The target was Rpo11, a subunit of archaeal DNA-directed RNA polymerase, with this sequence: MQPYIVEKTDDSVTIAFKDANLTLITPLMDALYKDDNVELVRYIDKHPELEDRRLYVKVKSGSPIEAIEKASDAVSEYYSVKE

The starting design was a 94-residue minibinder: SKELFELMYLLYEADENLEKKAEEILKKYGVDEDELVKEAEKDKEKAYKKLKKYYNIMKKSKNYTALYYLGYRLRKKGKLGKKLQNYLMYLANQ

The site spanned two kinds of surface on the target. One was formed by strand residues near the N-terminus, including P3, Y4, I5 and I15. The other was helical, with nonpolar L24, I65 and I68 alongside polar E69, D73, S76 and E77. The binder met the site mainly with its first and fifth helices.

Every structure and outcome here was computed, not measured, with each effect resting on a model's assessment of the predicted interface. Each design carried one edit to the best design so far, the incumbent, and was compared with it.

## Design 1: K50R

K50R, in the binder's fourth helix, was predicted to leave binding about the same. Neither lysine nor arginine kept a steady contact with the target, and the swap preserved the positive charge. Elsewhere, the binder's E3 and Y68 lost some packing, at no evident cost. The starting design remained the incumbent.

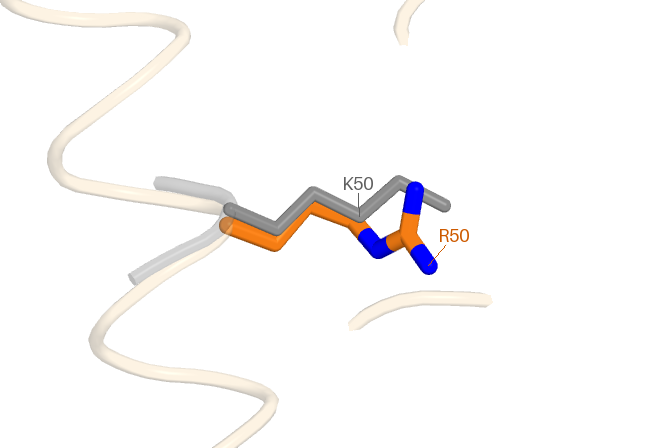
Close-up of K50R, with the old side chain in gray and the new one in orange; target residues, blue in these close-ups, are too distant to appear. Here and below, any dashes link polar atoms that lie close in one sampled model; the text counts only contacts that most of the models share.

## Design 2: Y68E

Y68E, in the fifth helix, was predicted to weaken binding sharply. The tyrosine had rested against the target's S76 and hydrogen-bonded to it. With glutamate, the model could not place the binder reliably, so there were no new contacts to read. Losing the ring while adding negative charge near the target's D73 was a plausible cause. Tyrosine stayed.

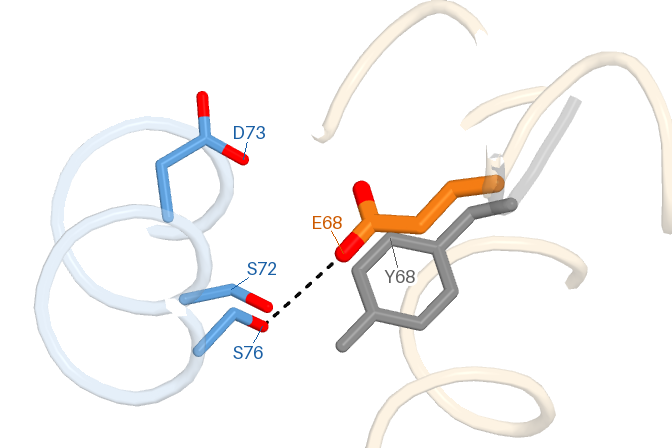
Close-up of Y68E with the target's S72, D73 and S76.

## Design 3: Q94H

Editing the binder's last residue, Q94H, made no real difference to predicted binding. The glutamine had only grazed the target's E83, and the histidine found no lasting partner. This loop position seemed to contribute little with either side chain, and the incumbent stood.

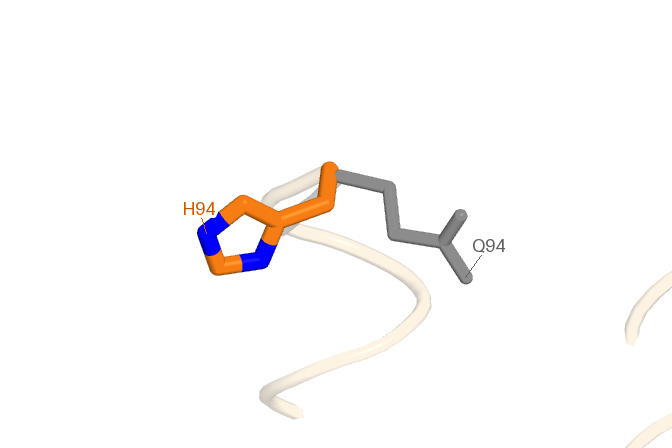
Close-up of Q94H, with no target residue near enough to be drawn.

## Design 4: L10N

With L10N, in the first helix, predicted binding became far weaker. The leucine had nestled among the target's P3, Y4, I5 and I15, and the asparagine variant yielded no trustworthy arrangement of the complex. A polar amide gives up water to enter such a spot and needs hydrogen bonds in return, which this largely nonpolar patch probably could not supply. The edit was dropped.

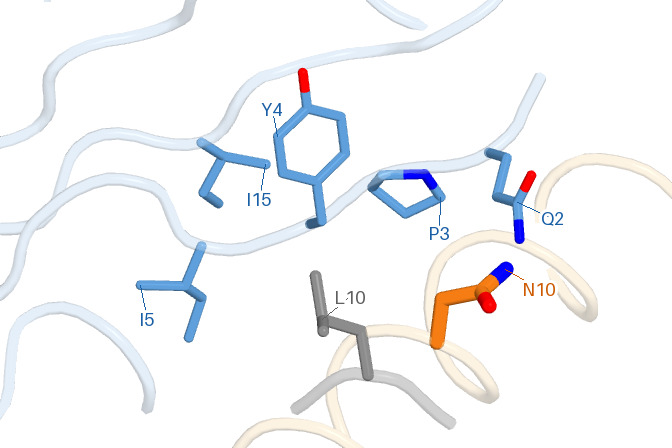
Close-up of L10N with the target's Q2, P3, Y4, I5 and I15.

## Design 5: K59R

Predicted binding was essentially unchanged by K59R, in the fourth helix. The lysine had been marginally within reach of the target's E83, but arginine formed no steady contact there, and the binder's Y64 lost its packing against the target's S80. Having an acid nearby was not enough to produce a salt bridge. The incumbent was retained.

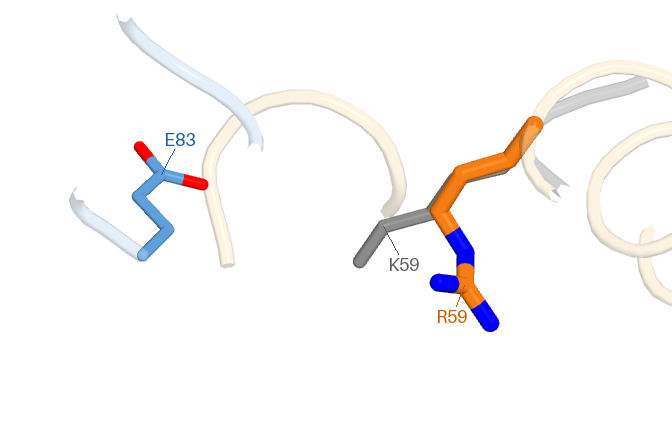
Close-up of K59R with the target's E83.

## Design 6: L4F

L4F, near the start of the first helix, was predicted to weaken binding. Leucine had touched the target's L24, S72 and S76, while phenylalanine kept L24 and S72 and exchanged S76 for V75. Next door, the binder's E3 lost both its hydrogen bond and its packing with the target's N21. The larger, rigid ring may have fitted less well and displaced its neighbor. Leucine was kept.

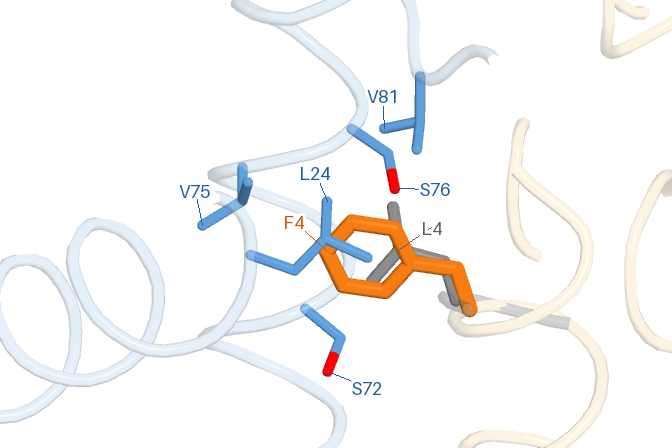
Close-up of L4F with the target's L24, S72, V75, S76 and V81.

## Design 7: L10A

The edit L10A weakened predicted binding, though less severely than L10N had. Of the leucine's partners on the target's strands, alanine reached only P3. The binder's L7 and A14 picked up contacts with the target's P3 and I5, respectively, but the design still fell short and was set aside. Together, the two variants suggested that position 10 needed both nonpolar character and enough bulk to cover the patch.

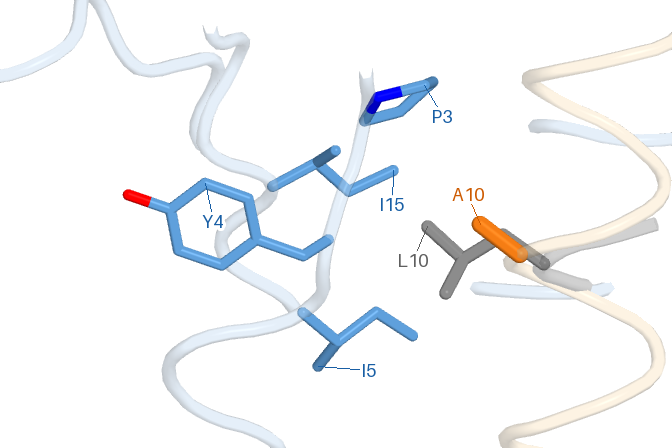
Close-up of L10A with the target's P3, Y4, I5 and I15.

## Design 8: L18M

In the second helix, L18M was predicted to weaken binding. Leucine had lain against the target's E69, and the longer methionine reached I65 and E66 as well. The binder's Y64 gained a hydrogen bond to the target's E77, while the binder's Y68 lost packing against the target's S76. These contacts did not explain the decline, since methionine touched more of the target. The incumbent held.

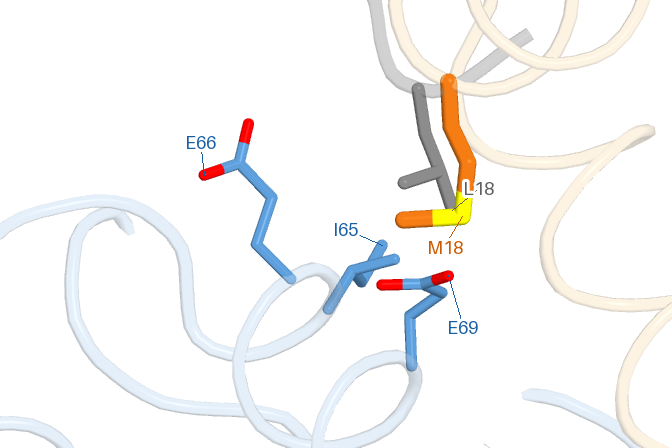
Close-up of L18M with the target's I65, E66 and E69.

## Design 9: E3D

E3D, at the beginning of the first helix, was predicted to strengthen binding. Glutamate had touched the target's M1, N21 and L24 and hydrogen-bonded to N21. Aspartate gave up L24, kept the rest, and added a hydrogen bond to the backbone of the target's M1. The charge was unchanged, so the benefit probably came from geometry, with the shorter side chain holding its carboxylate in a better place. This design became the incumbent.

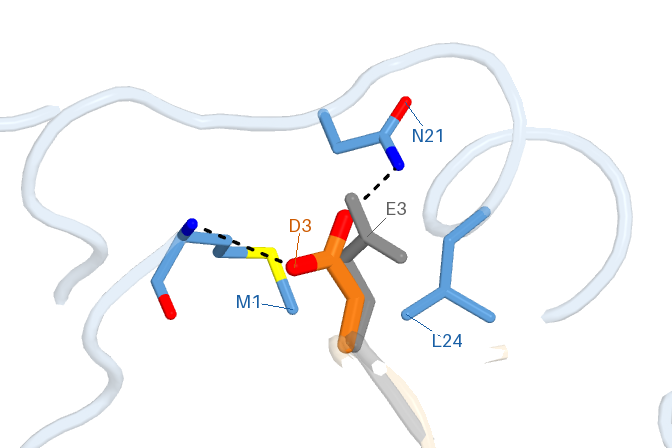
Close-up of E3D with the target's M1, N21 and L24.

## Design 10: M8R

M8R, farther along the first helix, was predicted to strengthen binding greatly. Methionine had simply leaned against the target's E69. Arginine preserved that packing, formed salt bridges with the target's E69 and D73, and hydrogen-bonded to S72. Its long stem and positive, hydrogen-donating tip appeared well matched to this acidic stretch of helix.

Elsewhere, the binder's L4 gained contact with the target's V75, and the binder's T65 lost its hydrogen bond to the target's E69. The new incumbent carried both E3D and M8R.

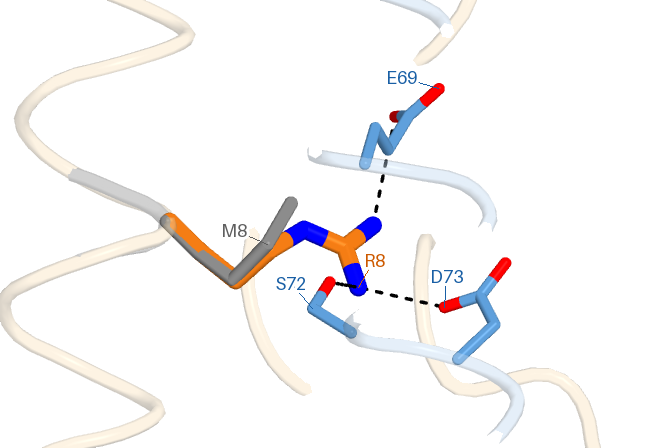
Close-up of M8R with the target's E69, S72 and D73.

## Design 11: L4K

Binding was predicted to weaken with L4K. In the incumbent, the leucine sat against the target's L24 and V75, whereas lysine retained only L24 and formed no salt bridge. Positive charge had suited the acids facing position 8, but these partners were nonpolar. Since phenylalanine had also done worse, the spot seemed to favor leucine's size and branched shape, and leucine stayed.

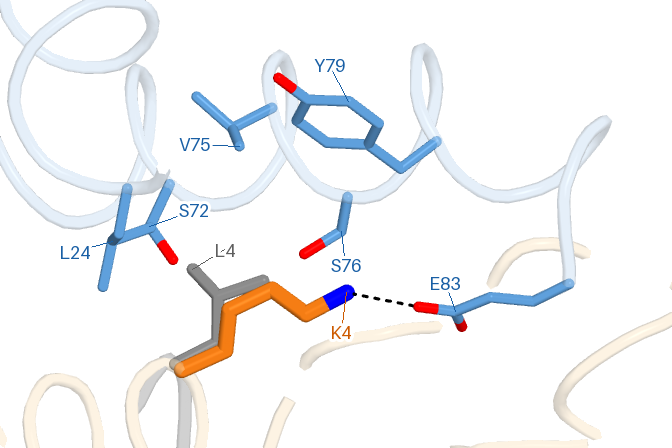
Close-up of L4K with the target's L24, S72, V75, S76, Y79 and E83.

## Design 12: L11Q

L11Q, in the first helix, brought a large drop in predicted binding. The leucine had fitted against the target's I65, I68 and E69, but the model found no dependable placement for the glutamine variant. As at position 10, a polar amide was probably a poor substitute for a hydrocarbon side chain facing isoleucines. The edit was discarded.

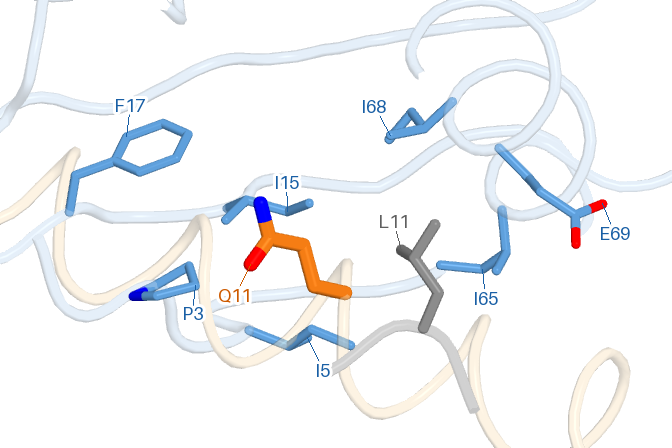
Close-up of L11Q, with the variant laid onto the earlier design's pose, showing the target's P3, I5, I15, F17, I65, I68 and E69.

## Design 13: S61D

S61D, in the fourth helix, was predicted to strengthen binding. Neither serine nor aspartate touched the target consistently, so the contacts offered no explanation. An indirect effect on the neighboring loop, where the binder's K62 reached the target's E77, was conceivable but untested. The edit joined E3D and M8R in the incumbent.

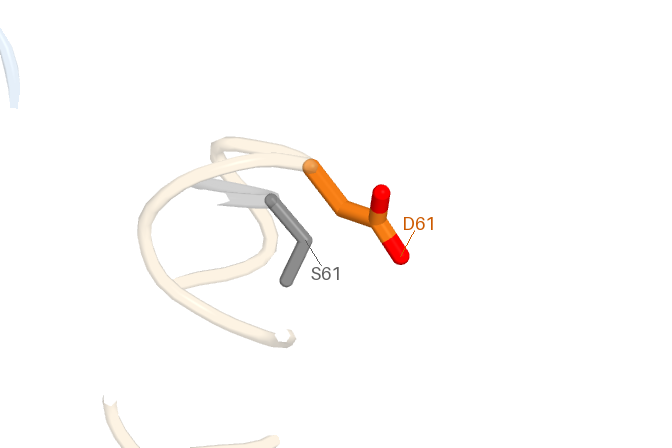
Close-up of S61D, with no target residue close enough to be shown.

## Design 14: Y64K

The fifth-helix edit Y64K was predicted to weaken binding. Tyrosine had stretched across the target's D73, S76, E77 and S80. Lysine still touched D73 and S76, hydrogen-bonded to the backbone of D73 and formed a salt bridge with E77, but no longer reached S80.

Contacts shifted elsewhere too: the binder's L4 and L7 gained packing, its A14 and L18 lost some, and its R8 lost a hydrogen bond to the backbone of the target's E69. The ring's broad surface was apparently worth more than the new charge pair, and the incumbent kept its tyrosine.

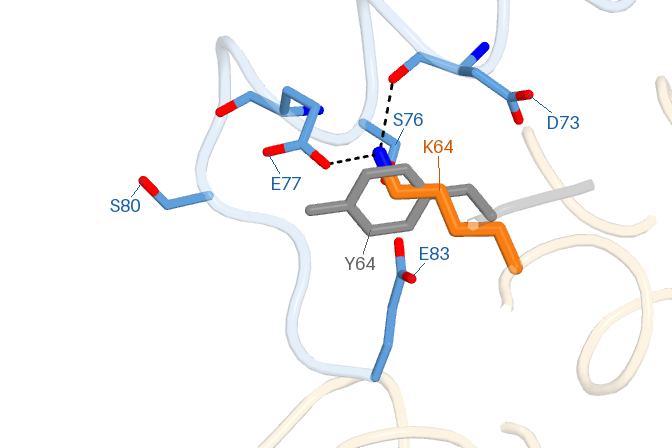
Close-up of Y64K with the target's D73, S76, E77, S80 and E83.

## Design 15: L7F

L7F, in the first helix, left predicted binding about level. Leucine had only brushed the target's P3, I15, F17 and L28, while phenylalanine made firm contact with all of them and with I68. The binder's L4 also traded the target's V75 for S76. The pocket evidently had room for a ring, but the contacts did not reveal why filling it brought no gain. The edit was not carried forward.

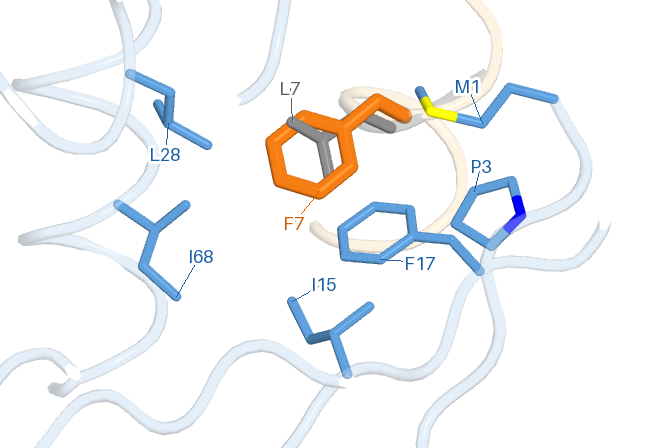
Close-up of L7F with the target's M1, P3, I15, F17, L28 and I68.

## Design 16: T65I

T65I, in the fifth helix, was predicted to weaken binding substantially. In the incumbent, the threonine hydrogen-bonded to the target's D73 through both its side chain and its backbone. Isoleucine lost those bonds and lay against the target's E69 instead.

The binder's R8 also lost its hydrogen bonds to the target's S72 and the backbone of E69, and scattered gains elsewhere did not compensate. Replacing a small hydroxyl-bearing residue with a bulkier nonpolar one probably disrupted the polar network around these acids. Threonine was retained.

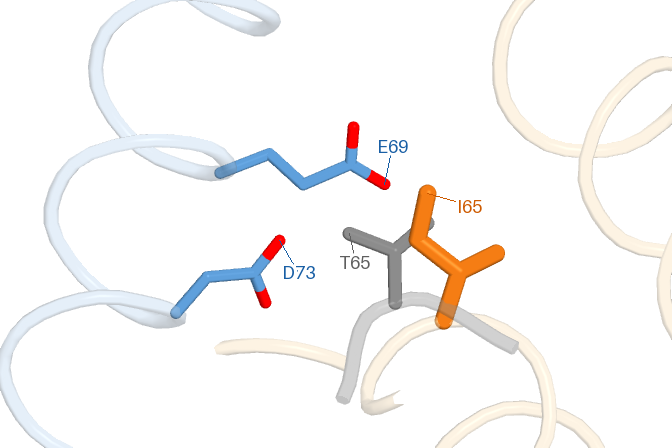
Close-up of T65I with the target's E69 and D73.

## Design 17: A14K

At the end of the first helix, A14K weakened predicted binding. Alanine had tucked against the target's I5 and I65, with its backbone hydrogen-bonded to the target's K8. Lysine kept only I5. The binder's D3 and L7 gained packing, but its T65 lost the bonds to the target's D73, and its R8 lost the bond to the backbone of the target's E69. A long, charged side chain may have crowded this spot and shifted the binder. The incumbent was unchanged.

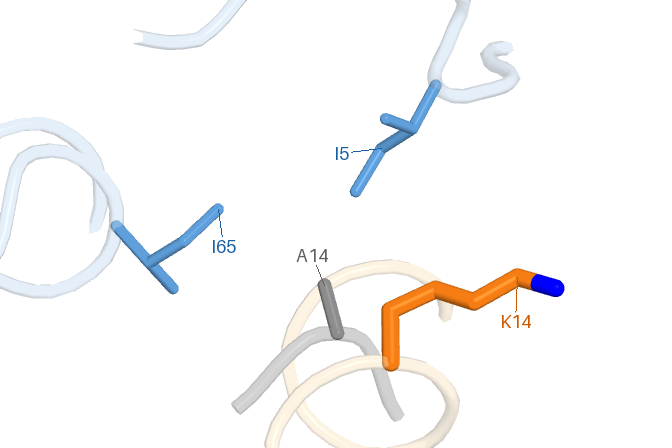
Close-up of A14K with the target's I5 and I65.

## What the predictions favored

The best design overall combined E3D, M8R and S61D, and was predicted to bind far more strongly than the start, with a confidently modelled interface.

Its sequence was: SKDLFELRYLLYEADENLEKKAEEILKKYGVDEDELVKEAEKDKEKAYKKLKKYYNIMKKDKNYTALYYLGYRLRKKGKLGKKLQNYLMYLANQ

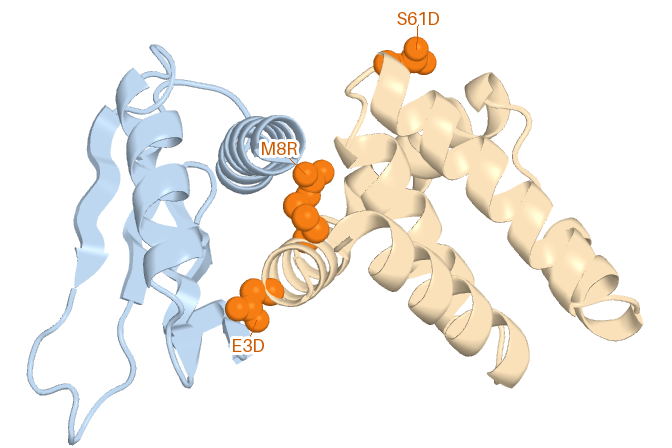
The whole final complex, with the target in pale blue, the binder in pale orange and the side chains that differ from the start as orange spheres.

Along the binder's first helix, the predictions favored leucines at positions 4, 10 and 11. These met, in turn, the target's L24 and V75, its N-terminal strand, and its I65 and I68. A small alanine suited binder position 14, and a short aspartate at position 3 reached the target's M1 backbone and N21.

Facing the target's E69 and D73, the predictions favored arginine at binder position 8 for salt bridges and threonine at 65 for hydrogen bonding. Tyrosines at binder positions 64 and 68 suited the helical surface around the target's S76. Aspartate was also preferred at binder position 61, for reasons that remained unclear.

The changes to avoid were polar or charged replacements for those leucines, less bulk at position 10, a ring at 4, lysine at 14, isoleucine at 65, and charged substitutes for either tyrosine. Extra contact alone, as with L7F and L18M, brought no predicted benefit. The predictions favored close-fitting nonpolar side chains on the target's nonpolar patches, with well-placed charges and hydrogen bonds at its acids.